The target was a type II toxin-antitoxin system HicB family antitoxin from Chitinophagaceae.

Target sequence: MKKKPLIVVVEASSTGFGTWSEDLPGITGYAKTIPEAKKDFADALQAVLDVNAEEGTPDPALNDGNFEYIYKYDLPSIFAHFGMLDVTNFAKRIGLNASLLRQYKAGLAIASERQKKRIEKGLHDLGQELLNVRL

Starting nanobody, numbered sequentially along its chain: QVQLQESGGGLVQAGGSLRLSCAASGTSVSTNASGWYRQAPGKEREFVAAISVLGSTDYADSVKGRFTISRDNAKNTVYLQMNSLKPEDTAVYYCAVSERHFGGGRYTFYWGQGTQVTVSS

Co-folded model of the target and the binder:
């Protein structure tokens, strides 16, 4: 059976990180770190699959757990993950107002899809530059 | 019902200090992002300081090193300590709380009524 893409959202909170998917609304994960939250989501999915198999009630929406996970981060969680980035310098790099970027990082403002794409492109461009570094 | 009540504003000489308080009810400052904004006459409201959903602090460049945001979770109160005040800090200061609704990235924003800070030269 072919792997199906599954978008899993990572959200920051005061006590850790939550993972969830619009496509699997009954399955969530939670942990103090992002890697553990991702694992907790996968473990929760497996637990549902195990119960369904035991009860003889398979759910085709679960695709037998055969997913390719695609993680999407809220802005507080991605900037926590890349906390070494200087906000003023990153904002200048991508043409975004620094105070606005600080508000996105804090969770005090909600970025539009266009602003998310701008931030994403900035992160991808930086990643490409990092791959090209020679020492 | 969520209420945010600012206090501690007033008239102060340049170089002086003030501490603003924002007492919250109906929402928790320990689990939500909090911030201070200000609006000078004839200007748009601007960001001043934040405590993020993760508990870290951040500041607008114009106030960094002079202002400190903090909170007391037991009193459900957010503070803004303002030192080395300048006439350009004169504004109405507003407390804000962004209440997070887990699962979907939804936030509800709440604003206080504002407190006047006037810095004379």
């Amino acid at each position: 059976m072919k792997k199906k893409p599954l978008i899993v959202v990572v959200e920051a909170s005061s006590t850790g990180f939550g993972t969830w998917s619009e496509d699997l609304p009954g399955i969530t994960g939670y942990a103090k770190t992002i890697p553990e939250a991702k694992k907790d989501f996968a473990d929760a999915l497996q637990a549902v699959l195990d119960v369904n198999a035991e009860e003889g009630t398979p759910d085709p929406a679960l695709n037998d757990g055969n997913f390719e996970y695609i993680y999407k981060y809220d802005l507080p969680s991605i900037f926590a993950h890349f906390g070494m980035l200087d906000v003023t310098n990153f904002a200048k790099r991508i043409g975004l107002n620094a105070s606005l970027l600080r508000q996105y990082k804090a969770g005090l403002a909600i970025a539009s899809e266009r602003q998310k794409k701008r931030i994403e492109k900035g992160l991808h461009d930086l990643g490409q530059e990092l791959l090209n570094v020679r020492l | 019902q969520v209420q945010l009540q600012e206090s501690g504003g007033g008239l102060v000489q340049a170089g002086g200090s003030l501490r603003l308080s924002c007492a919250a009810s109906g929402t928790s400052v320990s689990t939500n992002a909090s911030g201070w904004y200000r609006q000078a006459p004839g200007k748009e409201r601007e960001f001043v300081a934040a405590i993020s959903v993760l508990g870290s602090t951040d500041y607008a460049d114009s106030v960094k090193g002079r202002f400190t945001i903090s909170r007391d979770n037991a009193k459900n109160t957010v503070y803004l300590q303002m030192n080395s005040l300048k006439p350009e800090d004169t504004a109405v200061y507003y407390c804000a709380v962004s209440e997070r609704h887990f699962g979907g990235g939804r936030y509800t924003f709440y604003w206080g009524q504002g407190t006047q800070v006037t810095v004379s030269s």

All structures and outcomes here were predicted by computation and have not been verified by measurement.

Round 1 changed G to S at position 103 in CDR3, where the glycine backbone hydrogen-bonded to target E11. In a word, the prediction was: worse. The serine only grazed E11, and binder F102 stopped packing against that residue. This turn may have needed glycine's backbone freedom.

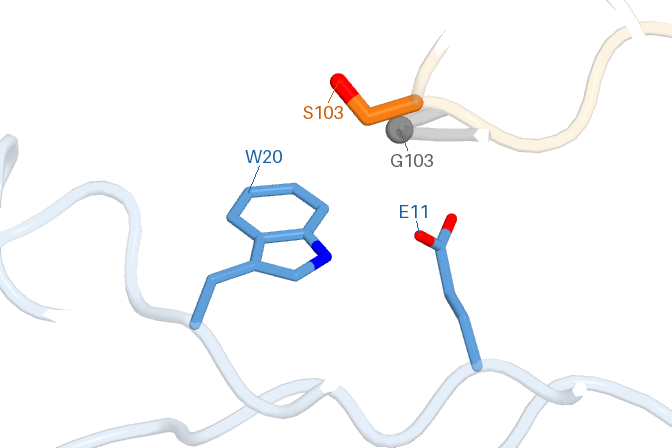
G to S at position 103, with the old residue in gray, the new one in orange, and target E11 and W20 in blue. Each close-up shows one of several predicted models, with close polar atoms joined by dashes; the text goes by what most predictions agree on, which may be fewer bonds.

Round 2 changed Y to R at position 59 in CDR2, whose backbone hydrogen-bonded to target R102. According to the prediction, the binder held the target better, and the mutation was carried forward. The arginine made only marginal contact with R102, so the contacts did not explain the gain.

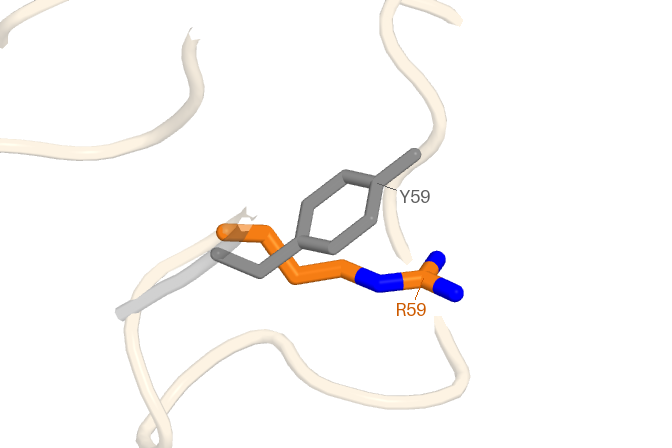
Y to R at position 59, with no target residue near enough to be drawn.

Round 3 changed L to F at position 54 in CDR2, which rested against target A12 and F17. The target was expected to be bound less well than by the running best. The ring kept those partners and reached target A80, but binder V53 lost target P76. The extra bulk may have displaced its neighbor.

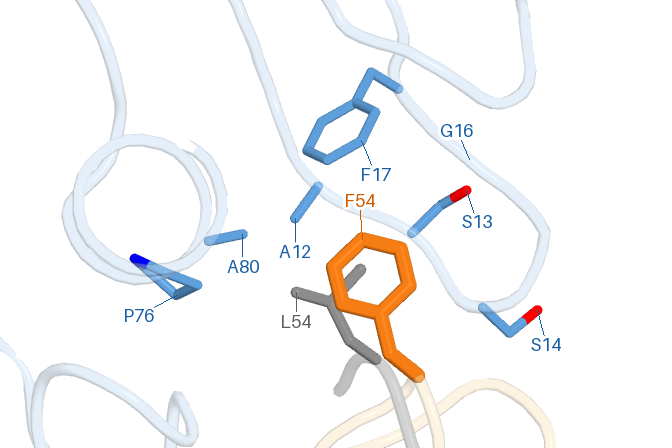
L to F at position 54, with target residues including A12, F17, P76 and A80.

Round 4 changed Y to L at position 107 in CDR3, which lay against target G107 and I110. The mutation was predicted to be neutral for binding and was not kept. Leucine met target L108, A109 and I110, while binder F109 lost the latter two. Hydrophobic contact seemed mainly to have passed from one side chain to another.

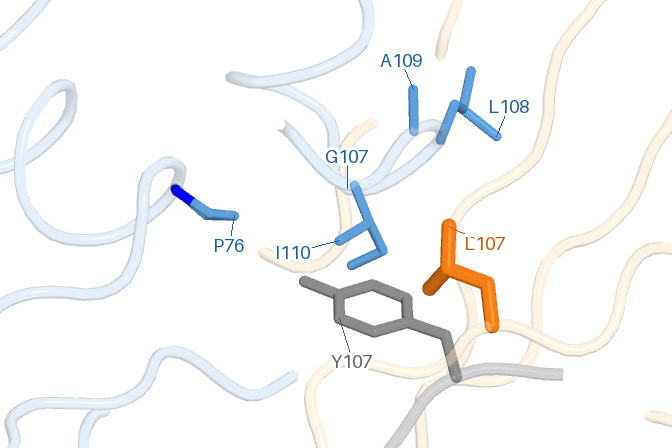
Y to L at position 107, with target P76, G107, L108, A109 and I110.

Round 5 combined V to L at position 53 in CDR2 with R to K at position 100 in CDR3. The valine had touched target A12 and P76 and made backbone hydrogen bonds with target S14 and A106; the arginine had formed a salt bridge with target D74. The pair improved predicted binding and entered the running best. Binder L53 packed against target A12 and S13 and kept the A106 bond, while binder K100 lay along target E11 and A12 and formed salt bridges with E11 and D74. Better fit or better charge pairing could have helped, but neither mutation was tested alone.

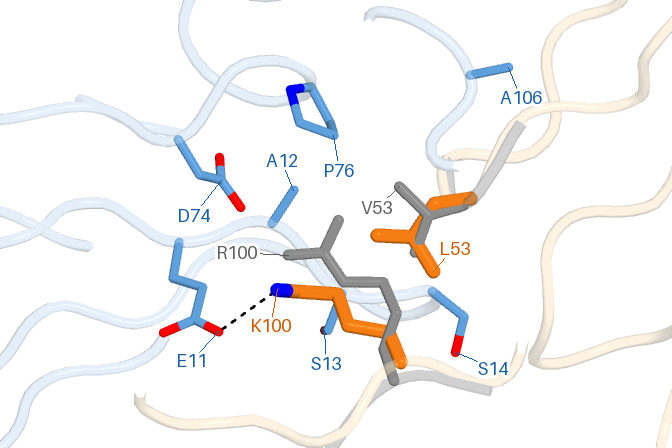
V to L at position 53 and R to K at position 100, with target residues including E11, A12, S13, D74 and A106.

Round 6 changed L to F at position 53, where leucine contacted target A12, S13 and A106. The computed result was a regression from the running best. Phenylalanine kept the A106 backbone bond but left A12 and S13 for target G107, suggesting that the ring did not fit leucine's space.

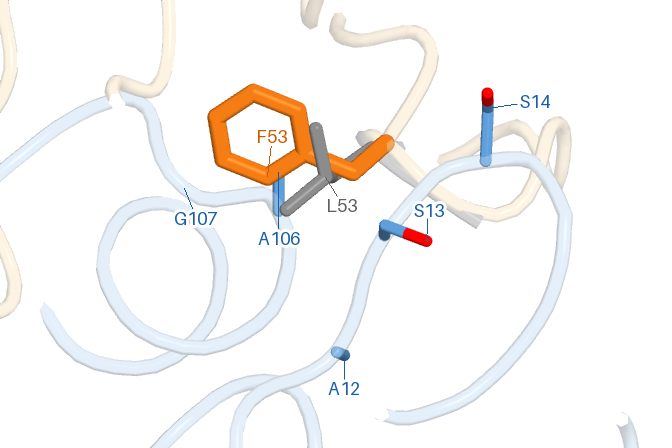
L to F at position 53, with target A12, S13, S14, A106 and G107.

Round 7 changed L to G at position 53, again replacing the leucine beside target A12 and S13. In short, the prediction was: far worse. Glycine only brushed target S14, the bond to target A106 disappeared, and binder L54 shifted from target A12 toward S14 and T15. The leucine side chain had probably held CDR2 in place.

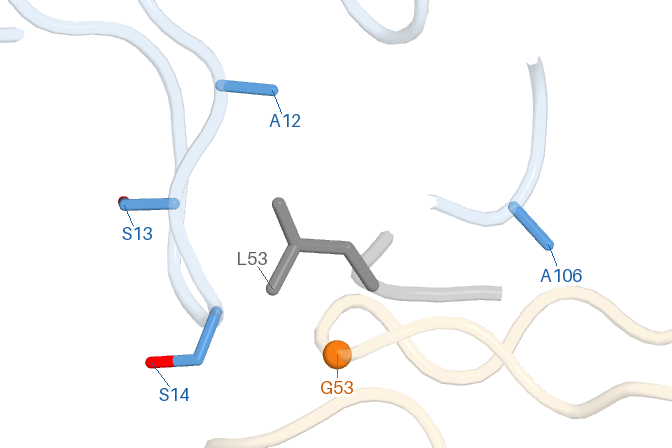
L to G at position 53, with target A12, S13, S14 and A106.

Round 8 changed F to H at position 102 in CDR3, whose ring covered target E11, G18 and W20. As modelled, the binder held the target no better or worse, so phenylalanine stayed. Histidine found no stable contact, and binder K100 and G103 lost their links to target D74 and E11, respectively. The contacts did not explain why these losses cost so little.

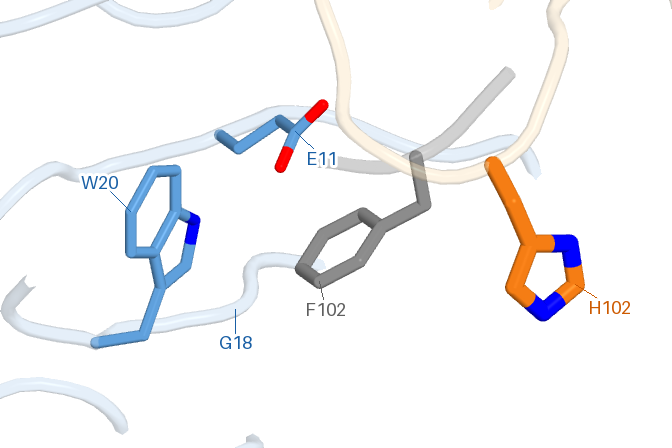
F to H at position 102, with target E11, G18 and W20.

Round 9 changed T to Y at position 31 in CDR1, which just reached target S14. The target was expected to be bound about as well as by the running best, which was retained. Tyrosine packed against S14, but covering a small polar loop residue probably offered little reward.

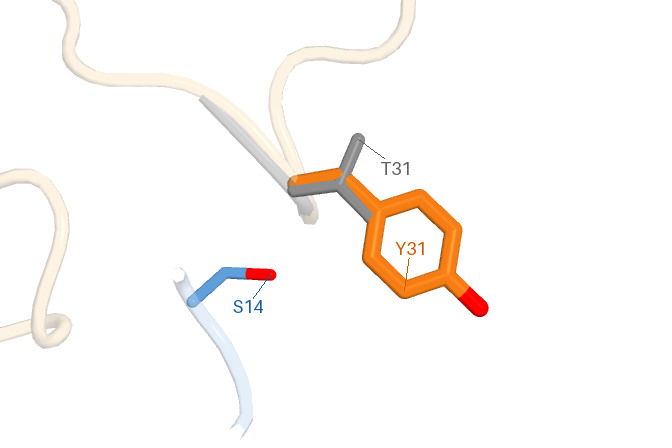
T to Y at position 31, with target S14.

Round 10 changed L to S at position 53, the leucine touching target A12, S13 and A106. This was predicted to be strongly detrimental to binding. Serine merely skimmed target S13, S14 and A106, and binder K100 lost its salt bridge to target E11. Like glycine, it seemed too small to support the packing and the backbone bond.

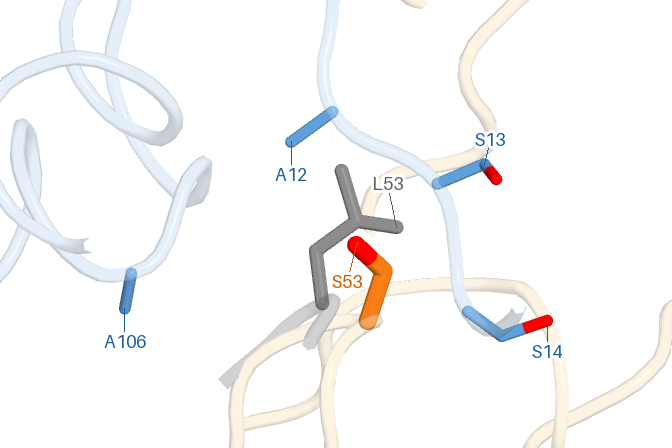
L to S at position 53, with target A12, S13, S14 and A106.

Round 11 changed S to N at position 52 in CDR2, which sat against target A106. The binder was predicted to bind worse. Asparagine still touched A106, but binder L53 lost its backbone bond there, and binder L54 left target A12 and F17. The larger side chain may have pushed the loop out of position.

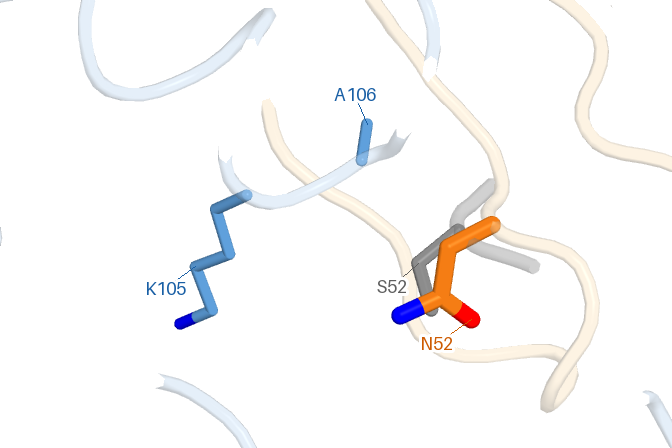
S to N at position 52, with target K105 and A106.

Round 12 combined S to R at position 52 with Y to K at position 107. The serine had contacted target A106, and the tyrosine target G107 and I110. The computed result was a large regression. No reliable bound arrangement emerged, so new contacts could not be assigned. Long, charged side chains may have suited these nonpolar spots poorly, though their separate effects were unknown.

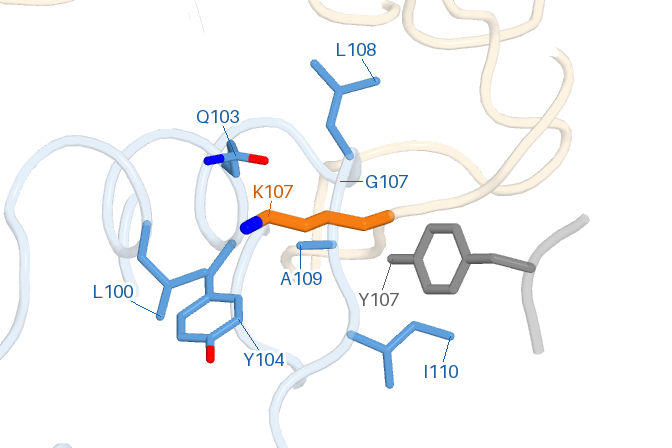
Y to K at position 107, overlaid on the earlier design's pose, with target residues including G107, L108, A109 and I110.

Round 13 changed T to V at position 31, on the fringe of target S14. In a word, the prediction was neutral, and threonine stayed. Valine packed against S14 as tyrosine had, again suggesting that this contact mattered little.

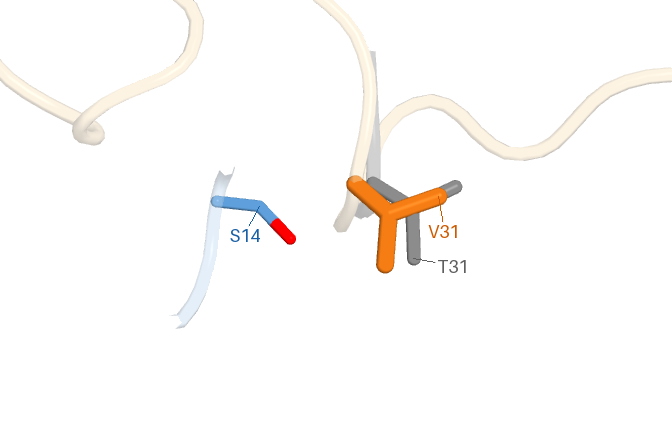
T to V at position 31, with target S14.

Round 14 combined G to S at position 35 in CDR1 with G to N at position 104 in CDR3. The first glycine had lightly touched target L108, the second target E11 and W20. According to the prediction, the binder held the target far worse. It could not be placed on the target with confidence, leaving no contacts to show which mutation was responsible.

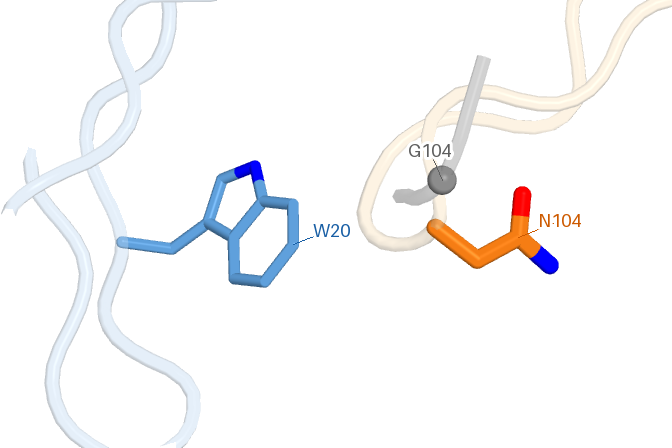
G to N at position 104, with target W20.

Round 15 combined L to N at position 53 with F to D at position 102. The leucine had contacted target A12, S13 and A106, and the phenylalanine target E11, G18 and W20. The target was expected to be bound far less well than by the running best. Asparagine traded leucine's contacts for a hydrogen bond to the S13 backbone, and aspartate found no lasting partner. Lost packing or repulsion from E11 could have contributed, but the mutations were not separated.

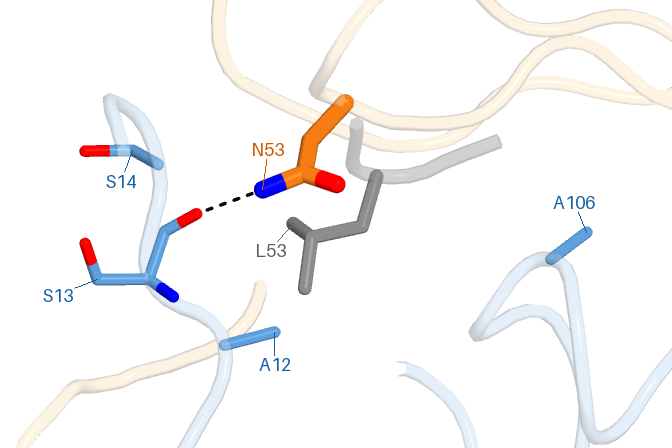
L to N at position 53, with target A12, S13, S14 and A106.

Round 16 changed G to L at position 104, the glycine that grazed target E11 and W20. The mutation was predicted to benefit binding and was kept. Leucine packed against target V9, K72 and D74, although binder K100 lost its D74 salt bridge and binder F102 left target E11 and G18. Burying V9 and the hydrocarbon part of K72 probably outweighed those losses.

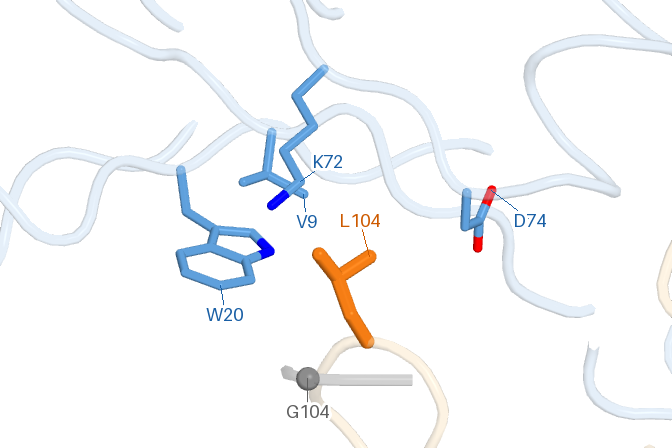
G to L at position 104, with target V9, W20, K72 and D74.

Round 17 combined L to V at position 53 with F to D at position 109 in CDR3. The leucine had contacted target A12, S13 and A106, and the phenylalanine target L108, A109 and I110. The binder was predicted to bind far worse. Valine stayed well packed, but aspartate scarcely reached L108, and binder L104 lost target V9 and D74. Since earlier designs had tolerated valine, a charge facing the hydrophobic patch was the likelier cause, though it was not isolated.

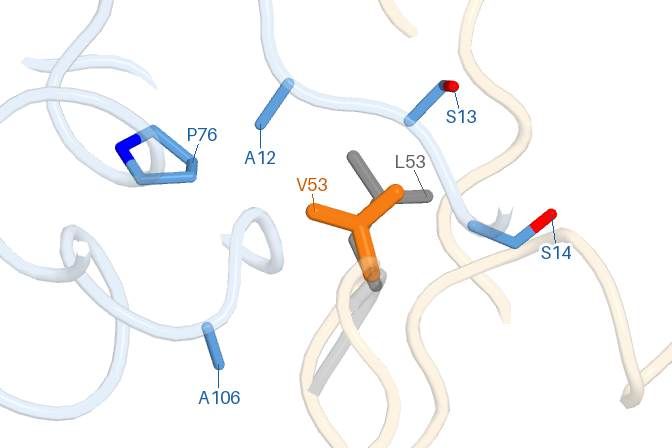
L to V at position 53, with target A12, S13, S14, P76 and A106.

The best design overall came from round 16 and was predicted to bind far better than the start. It carried V to L at position 53, Y to R at position 59, R to K at position 100 and G to L at position 104.

Final sequence: QVQLQESGGGLVQAGGSLRLSCAASGTSVSTNASGWYRQAPGKEREFVAAISLLGSTDRADSVKGRFTISRDNAKNTVYLQMNSLKPEDTAVYYCAVSEKHFGLGRYTFYWGQGTQVTVSS

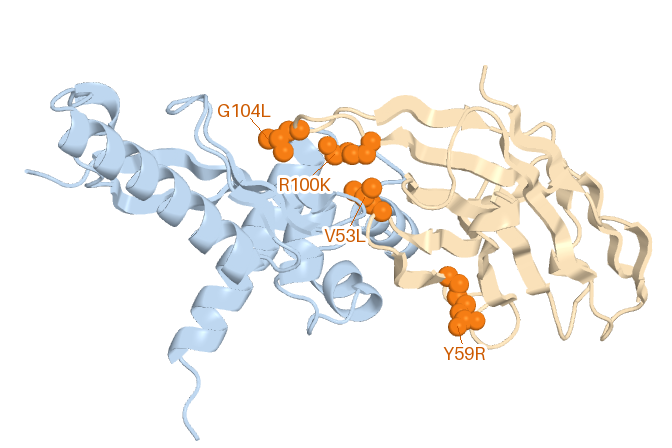
The final complex, with the target in pale blue, the binder in pale orange, and side chains that differ from the start as orange spheres.

Against this target, the predictions favored a closely fitted CDR2: a small serine at binder position 52, a medium aliphatic side chain at 53 against target A12 and S13, and leucine at 54 against target F17. Arginine was favored at 59, for unclear reasons.

In CDR3, they favored glycine at 103 and leucine at 104, reaching target V9 and K72. The best design also had a positive charge at 100 beside target E11, and hydrophobic side chains at 107 and 109 over target G107 to I110. Binder Y37, F47, D58 and D61 engaged target R102 or Q103 but were never varied. Position 31 was tolerant, and 102 accepted histidine.

The predictions disfavored tiny or polar residues at 53, phenylalanine at 53 or 54, and enlarging 52 or 103. Designs with new charges at 52, 102, 107 or 109 also fared much worse, although that evidence came only from paired mutations.